# Nanobody variants against a bacterial nucleotidyltransferase substrate binding protein

A tryptophan on a helix was the most distinctive residue of the site examined on the target, a bacterial nucleotidyltransferase substrate binding protein. With the neighbouring valines it formed a nonpolar patch in a site otherwise rich in acidic and polar side chains. All structures and binding effects described here were computed, not measured.

Target sequence: MAEILDLTALDKATASFKVALDEYAKDTSNEFVRDACIQRFEYCYDLAAKMIARYLSMAAANPSEVKEMSFQDKVREAYSQKLLQNSWDVWWVYRDNRNKTSHSYNLNVVLEIMQDIDSFYDEVAYLLHALQTKSKTQGAS

Starting nanobody: QLQLVESGGGLVQAGGSMRLSCAASRNIATALAGWHRQAPGKQRELVAKIIVNIDTYADSVKGRFTISRDNTKNTVYLQMNSLKVEDTAVYYCAARDINQTPYYWGQGTQVTVSS

The two are predicted to dock like this:
Amino acid sequence: MAEILDLTALDKATASFKVALDEYAKDTSNEFVRDACIQRFEYCYDLAAKMIARYLSMAAANPSEVKEMSFQDKVREAYSQKLLQNSWDVWWVYRDNRNKTSHSYNLNVVLEIMQDIDSFYDEVAYLLHALQTKSKTQGAS
Amino acid sequence: QLQLVESGGGLVQAGGSMRLSCAASRNIATALAGWHRQAPGKQRELVAKIIVNIDTYADSVKGRFTISRDNTKNTVYLQMNSLKVEDTAVYYCAARDINQTPYYWGQGTQVTVSS
């Protein structure tokens, strides 16, 4: 039966994220669009993390070993498999940003996160395309 | 502890260029490093930052400013071109290392752009 990774949610979230980012670029003083960008960053981050973990488990000889890996090690492994443009030496910043959105934060923190948000979109878009390519290859074999 | 020392500020005419330097007391190759500025009567704002080989910029400086890093000298640079009077501010270097380190700040360097 299907060994195919379901990427529908990540695909839709990535597209929605792009729409918010494009809208924010038109007027960076619009705090409502900025809030939407933050929410979609959170959703994309969580989905990306889940898809990385699920893909590594499906690809591994021993999926239970993947389950025991730290997120840091999952990111390093995903990078080594060419699923990500950057390894943990960048991804710790995105994790830090994700943690900040789970707590109260002031405008300065929000604006710092917003400066990283386009580069994070590039990572998620890259991941989506890499997973789509590998899913099609696995389904064909 | 990490100490950051800015240099290169001063007076420059509008349209001119200036390069700021931030010397770190130890290796910062994997740190998140950046430049912030504070104009009189305004809040401090992030101008540019760099992590590994990803550099990002405030909208007001995109295309005019470039952040870079020389890991052999533990130094972060801000190249500022096409300077405007509204770029007049105290510029602060900031950095933090992975996991546990809070932001470390330099003392600041004044940049004054005259018309």

In the starting model, binder Leu32, Ile51, Arg96 and Ile98 gathered around that tryptophan, target Trp92. The binder's CDR2 loop covered target Asp89, Val90 and Val93 and reached Glu112, Gln115 and Asp116. From the framework, Leu46 lay against target Glu112 and Gln115, and Asp59 formed a hydrogen bond with target Thr28. Each round mutated the current lead, initially this nanobody, and ranked the variant against it.

## Round 1: V52G

Binder Val52, in CDR2, rested against target Asp89 and Val90. With V52G in place, the target was predicted to be engaged far worse than by the current lead. The variant could not be placed reliably. Glycine removes the side chain and loosens the backbone, and this design probably depended on the packing or rigidity of valine.

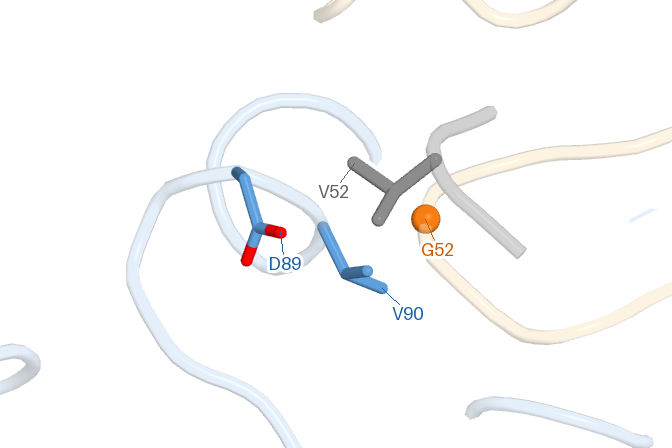
V52G near target Asp89 and Val90, with the old side chain in gray, the new residue in orange and target residues in blue. In every panel, a dashed line is a polar contact in that particular model; the description keeps to bonds found in a majority of the models.

## Round 2: D55L

Binder Asp55, also in CDR2, had no persistent contact with the target. The modelled interaction of the D55L variant gained strength over the current lead, and the mutation was carried forward.

Leu55 made no persistent contact either, but other contacts shifted. Binder Lys49 exchanged its hydrogen bond to the backbone of target Glu112 for a hydrogen bond and packing with Gln115. Binder Ile54 reached target Ser119, while Leu46 lost touch with target Glu112. The benefit therefore seemed indirect, perhaps from reseating the loop or removing a negative charge from a binder facing an acidic site.

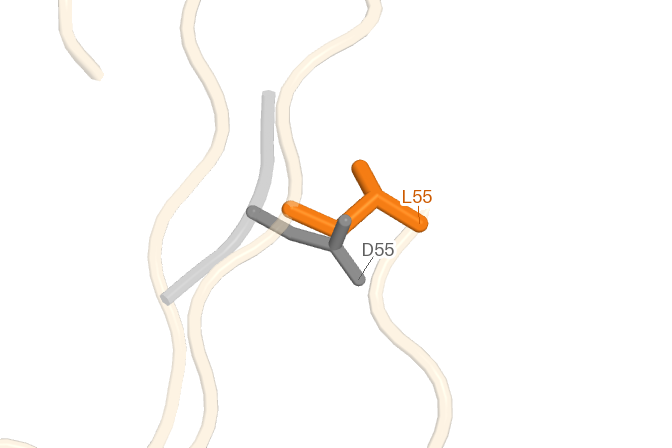
D55L, with no target residue near enough to be drawn.

## Round 3: I51V

Binder Ile51, in CDR2, spanned target Val90, Trp92 and Val93. I51V gave a far worse predicted binder. Valine retained only the contact with Val93, suggesting that a side chain shorter by a single carbon could no longer bridge the nonpolar patch.

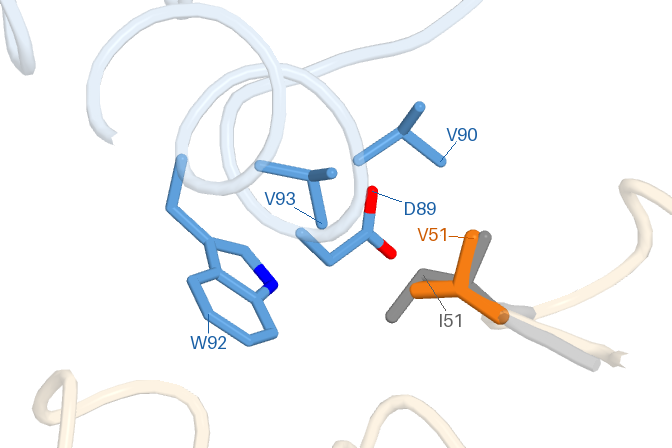
I51V with target Asp89, Val90, Trp92 and Val93.

## Round 4: R96N

Binder Arg96, in CDR3, lay against target Trp92 and formed a salt bridge with target Asp96, although it was also near the like charge of target Lys100. Predicted binding with R96N worsened sharply. No dependable binding geometry emerged. Short, neutral asparagine presumably supplied neither the charge pairing nor the long surface that arginine offered the indole ring.

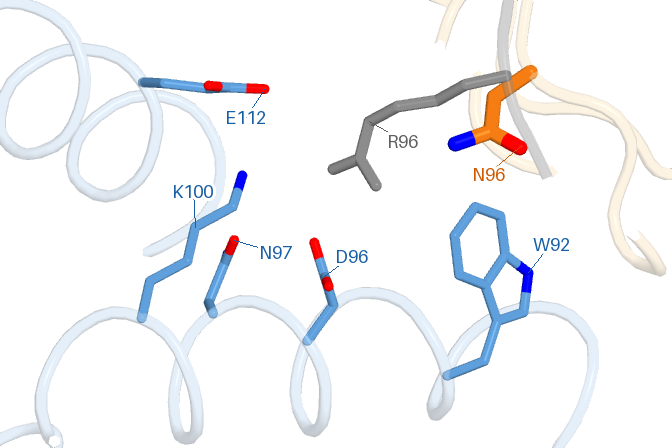
R96N superposed on the earlier design's pose, with target Trp92, Asp96, Asn97, Lys100 and Glu112.

## Round 5: V52A

In the current lead, binder Val52 still touched target Asp89 and Val90. The sequence containing V52A was predicted to bind the target much more loosely. Its position on the target was uncertain. Alanine lacks the unusual flexibility of glycine, so lost side-chain bulk was the simpler explanation for both results in these backgrounds.

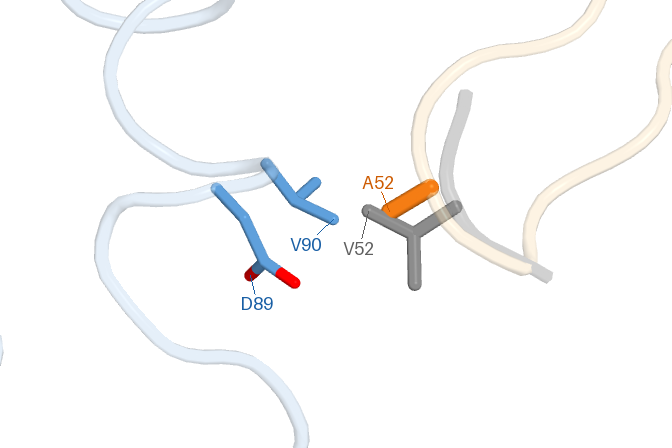
V52A beside target Asp89 and Val90.

## Round 6: V52R

Arginine next replaced the same binder valine opposite target Asp89 and Val90. With V52R in place, computed engagement of the target was far poorer than for the current lead. The model settled on no credible complex. Although arginine could in principle pair with Asp89, a long, charged side chain was probably a poor fit beside Val90.

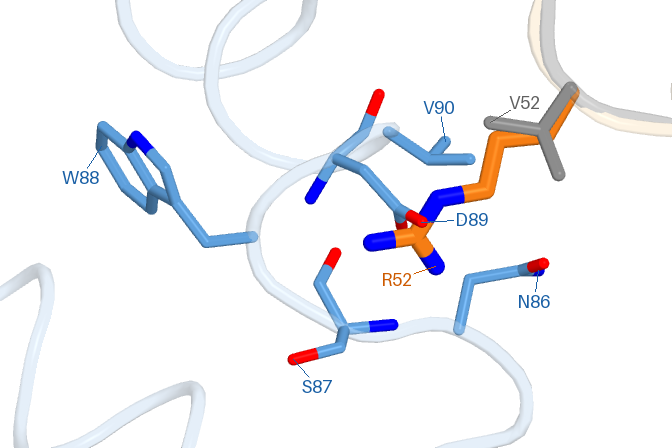
V52R overlaid on the earlier design's pose, with target Asn86, Ser87, Trp88, Asp89 and Val90.

## Round 7: I54Y

Binder Ile54, in CDR2, contacted target Val90 and Ser119. The predicted interaction of the I54Y variant lost a great deal of strength against the current lead. Its contacts could not be assigned with confidence. The large, rigid tyrosine ring may not have fitted a space that suited isoleucine.

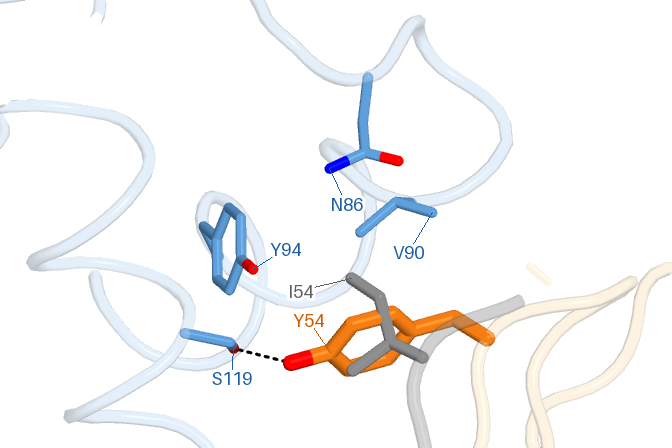
I54Y with target Asn86, Val90, Tyr94 and Ser119.

## Round 8: K49N

Binder Lys49, in CDR2, formed a salt bridge with target Asp116 and both lay against and hydrogen bonded to Gln115. K49N yielded a much worse binder in the prediction. No reliable arrangement was found. Asparagine can form hydrogen bonds, but it probably lacked the reach and charge needed here.

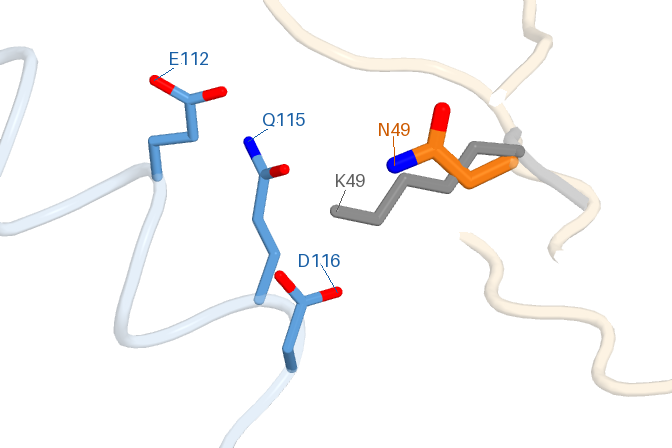
K49N superposed on the earlier design's pose, with target Glu112, Gln115 and Asp116.

## Round 9: K49A

This mutation cut binder Lys49, the partner of target Gln115 and Asp116, back to a methyl group. Modelled binding with K49A worsened greatly, and the complex was poorly defined. Since alanine is unlikely to clash, the result pointed to the loss of lysine's own interactions.

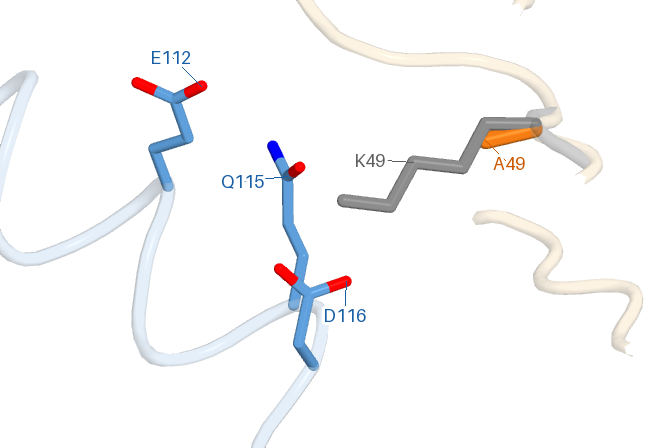
K49A laid onto the earlier design's pose, with target Glu112, Gln115 and Asp116.

## Round 10: K49Y

Tyrosine then took the place of binder Lys49 opposite target Gln115 and Asp116. The sequence containing K49Y was expected to bind far more loosely. It had no well-supported placement. A large side chain with a hydroxyl group apparently could not substitute for a flexible, positively charged one.

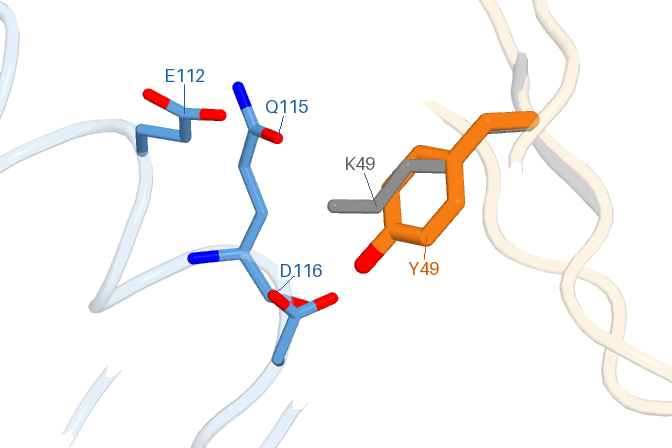
K49Y overlaid on the earlier design's pose, with target Glu112, Gln115 and Asp116.

## Round 11: I51L

Binder Ile51, lying across target Val90, Trp92 and Val93, was changed to its isomer leucine. With I51L in place, the target was predicted to be engaged better than by the current lead, and the mutation was retained alongside D55L.

Leu51 touched the same residues, so the contacts alone did not explain the gain. Moving the branch point away from the backbone may have improved the fit while preserving the reach that valine lacked.

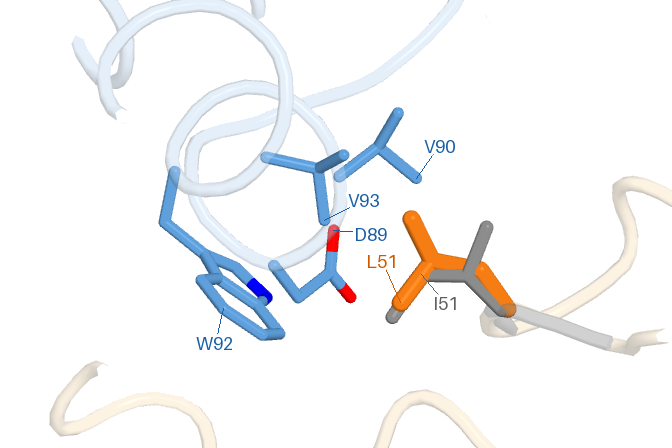
I51L with target Asp89, Val90, Trp92 and Val93.

## Round 12: K49N

In the Leu51 background, binder Lys49 still engaged target Gln115 and Asp116. The computed interaction of the K49N variant was far weaker than that of the current lead. As before, it could not be positioned reliably. The gain at position 51 evidently did not compensate for losing the lysine.

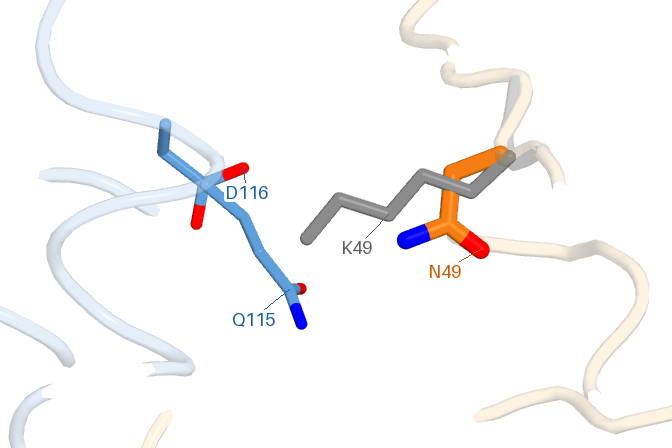
K49N superposed on the earlier design's pose, with target Gln115 and Asp116.

## Round 13: R96H

Histidine replaced binder Arg96, which flanked target Trp92 and paired with target Asp96. R96H produced a far worse predicted binder. His96 only grazed those residues. Histidine is shorter than arginine and mostly uncharged at neutral pH, so this result, like R96N, suggested a need for length and positive charge despite the nearby target Lys100.

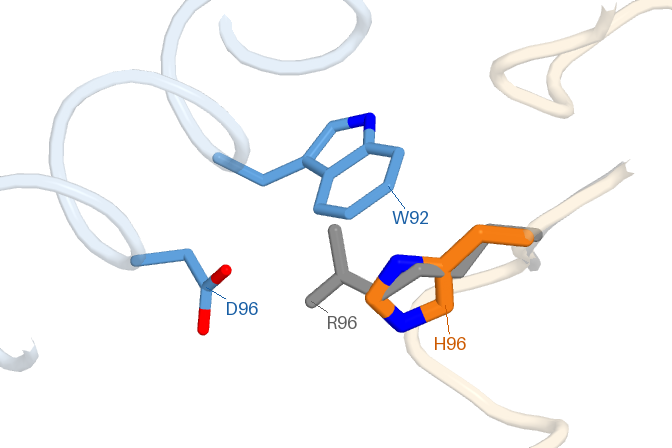
R96H with target Trp92 and Asp96.

## Round 14: T30L

Binder Thr30, in CDR1, made only glancing contact with target Trp92. Predicted binding with T30L worsened. Leu30 brushed target Asp89 and Trp92 without settling against either. These faint contacts offered no clear explanation, although a larger nonpolar group near a carboxylate may have been unfavorable.

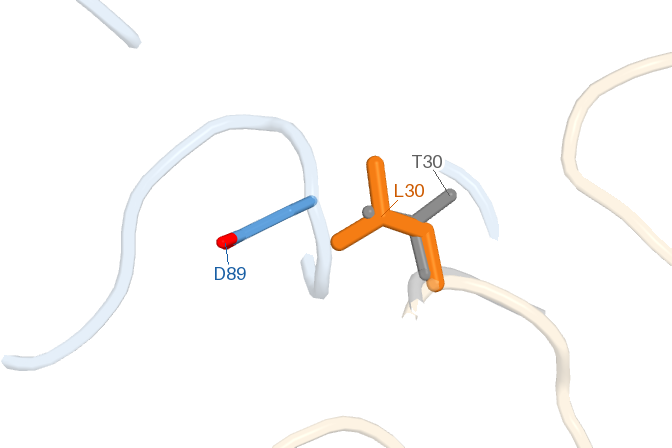
T30L near target Asp89.

## Round 15: I98Y

Binder Ile98, in CDR3, leaned on target Trp92. The sequence containing I98Y was predicted to bind with about the same tightness, and the current lead kept isoleucine. Tyr98 maintained the contact with Trp92 and extended to target Trp88. Any benefit from the added surface may have been offset by the cost of accommodating the ring.

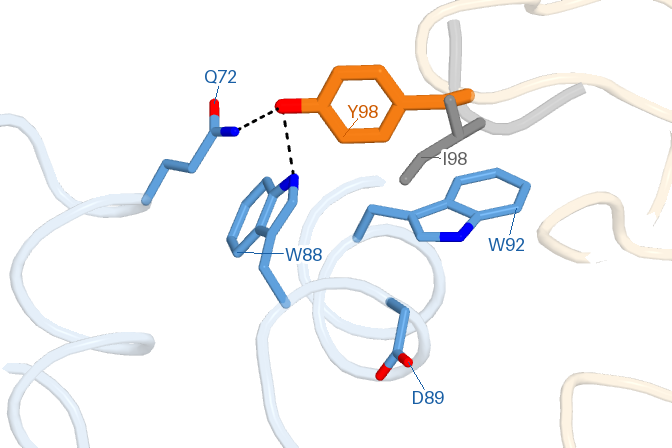
I98Y with target Gln72, Trp88, Asp89 and Trp92.

## Round 16: T56V

Binder Thr56, in CDR2, was only in marginal contact with target Gln115 in the current lead. With T56V in place, modelled engagement of the target was far worse. No trustworthy complex was obtained, and so light a contact did not account for so large a loss. Valine resembles threonine in shape but has a methyl in place of the hydroxyl, which may have supported the loop or favored a solvated position.

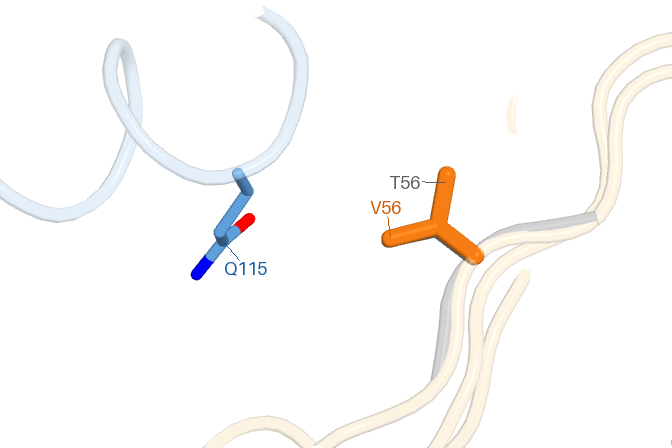
T56V laid onto the earlier design's pose, with target Gln115.

## Round 17: D97L

Binder Asp97, in CDR3, only skimmed target Trp92. The predicted interaction of the D97L variant gained strength over the current lead, and the mutation joined D55L and I51L.

Leu97 touched Trp92 just as lightly, but hydrogen bonds appeared further along the loop, from binder Asn99 to target Trp88, binder Thr101 to target Asp96, and binder Tyr103 to target Glu112. The mutation probably let CDR3 lie more favorably on the target. As with D55L, removing a negative charge may also have helped.

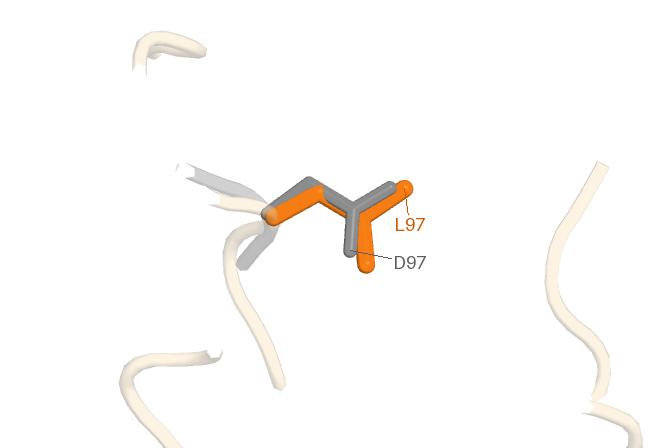
D97L, with no target residue close enough to be shown.

## Round 18: V52G

Binder Val52, still against target Asp89 and Val90, was again replaced by glycine. V52G gave essentially no change in predicted binding, and the current lead kept valine. Gly52 made only slight contact with the same residues.

The contrast with round 1 suggested that the interface had become less dependent on this side chain, possibly because of the added CDR3 hydrogen bonds. The two backgrounds differed by D55L, I51L and D97L, however, so the tolerance could not be assigned to any one of them.

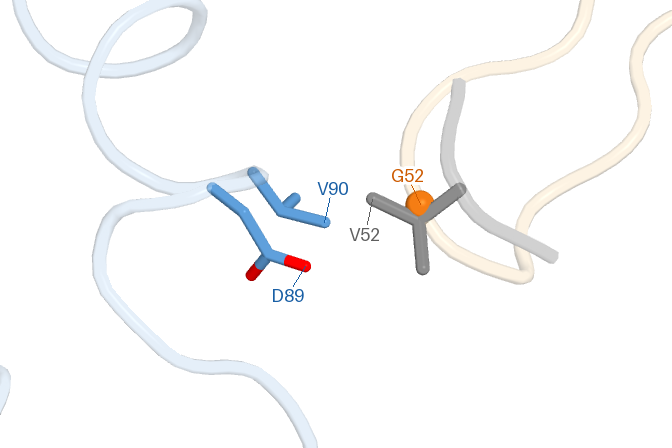
V52G beside target Asp89 and Val90.

## The design combining I51L, D55L and D97L

The highest-ranked design carried I51L, D55L and D97L. It was predicted to bind far better than the starting nanobody, and its interface was modelled with confidence.

Final sequence: QLQLVESGGGLVQAGGSMRLSCAASRNIATALAGWHRQAPGKQRELVAKILVNILTYADSVKGRFTISRDNTKNTVYLQMNSLKVEDTAVYYCAARLINQTPYYWGQGTQVTVSS

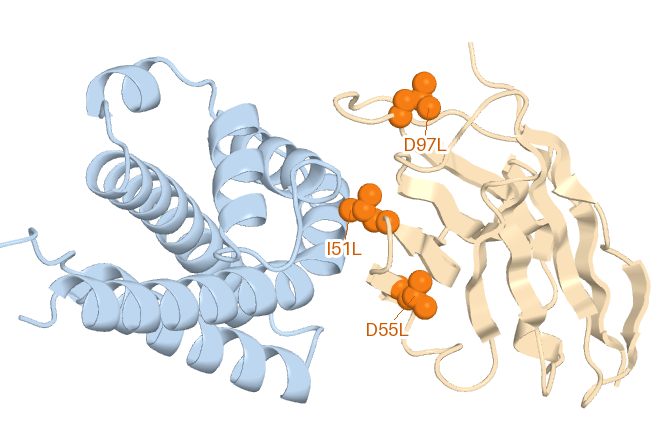
The whole final complex, with the target in pale blue, the binder in pale orange and side chains that differ from the start as orange spheres.

## What the predictions favored at this site

The predictions favored well-fitted aliphatic side chains over target Val90, Trp92 and Val93. At binder position 51, leucine ranked above isoleucine and valine fell far below it. Binder Leu32, which was not varied, and Ile98 also covered Trp92. Tyrosine was tolerated without benefit at 98 but strongly disfavored in place of Ile54. Valine was the dependable choice at 52, since glycine, alanine and arginine were costly in earlier leads and glycine was tolerated only in the strongest.

Around that patch, the models preferred long, positively charged side chains, with binder Lys49 facing target Gln115 and Asp116 and binder Arg96 facing target Trp92 and Asp96. Every replacement tried at these positions greatly weakened predicted binding. Hydrogen bonds from binder Asn99, Thr101 and Tyr103 extended the final interface, although their contributions were not tested separately.

Residues with little direct contact also mattered. Leucine was favored over aspartate at binder positions 55 and 97, whereas threonine was favored over leucine at 30 and valine at 56. The predictions thus argued against acidic residues at 55 and 97, against making the periphery indiscriminately nonpolar, and against giving up the reach of Leu51 or the charges of Lys49 and Arg96.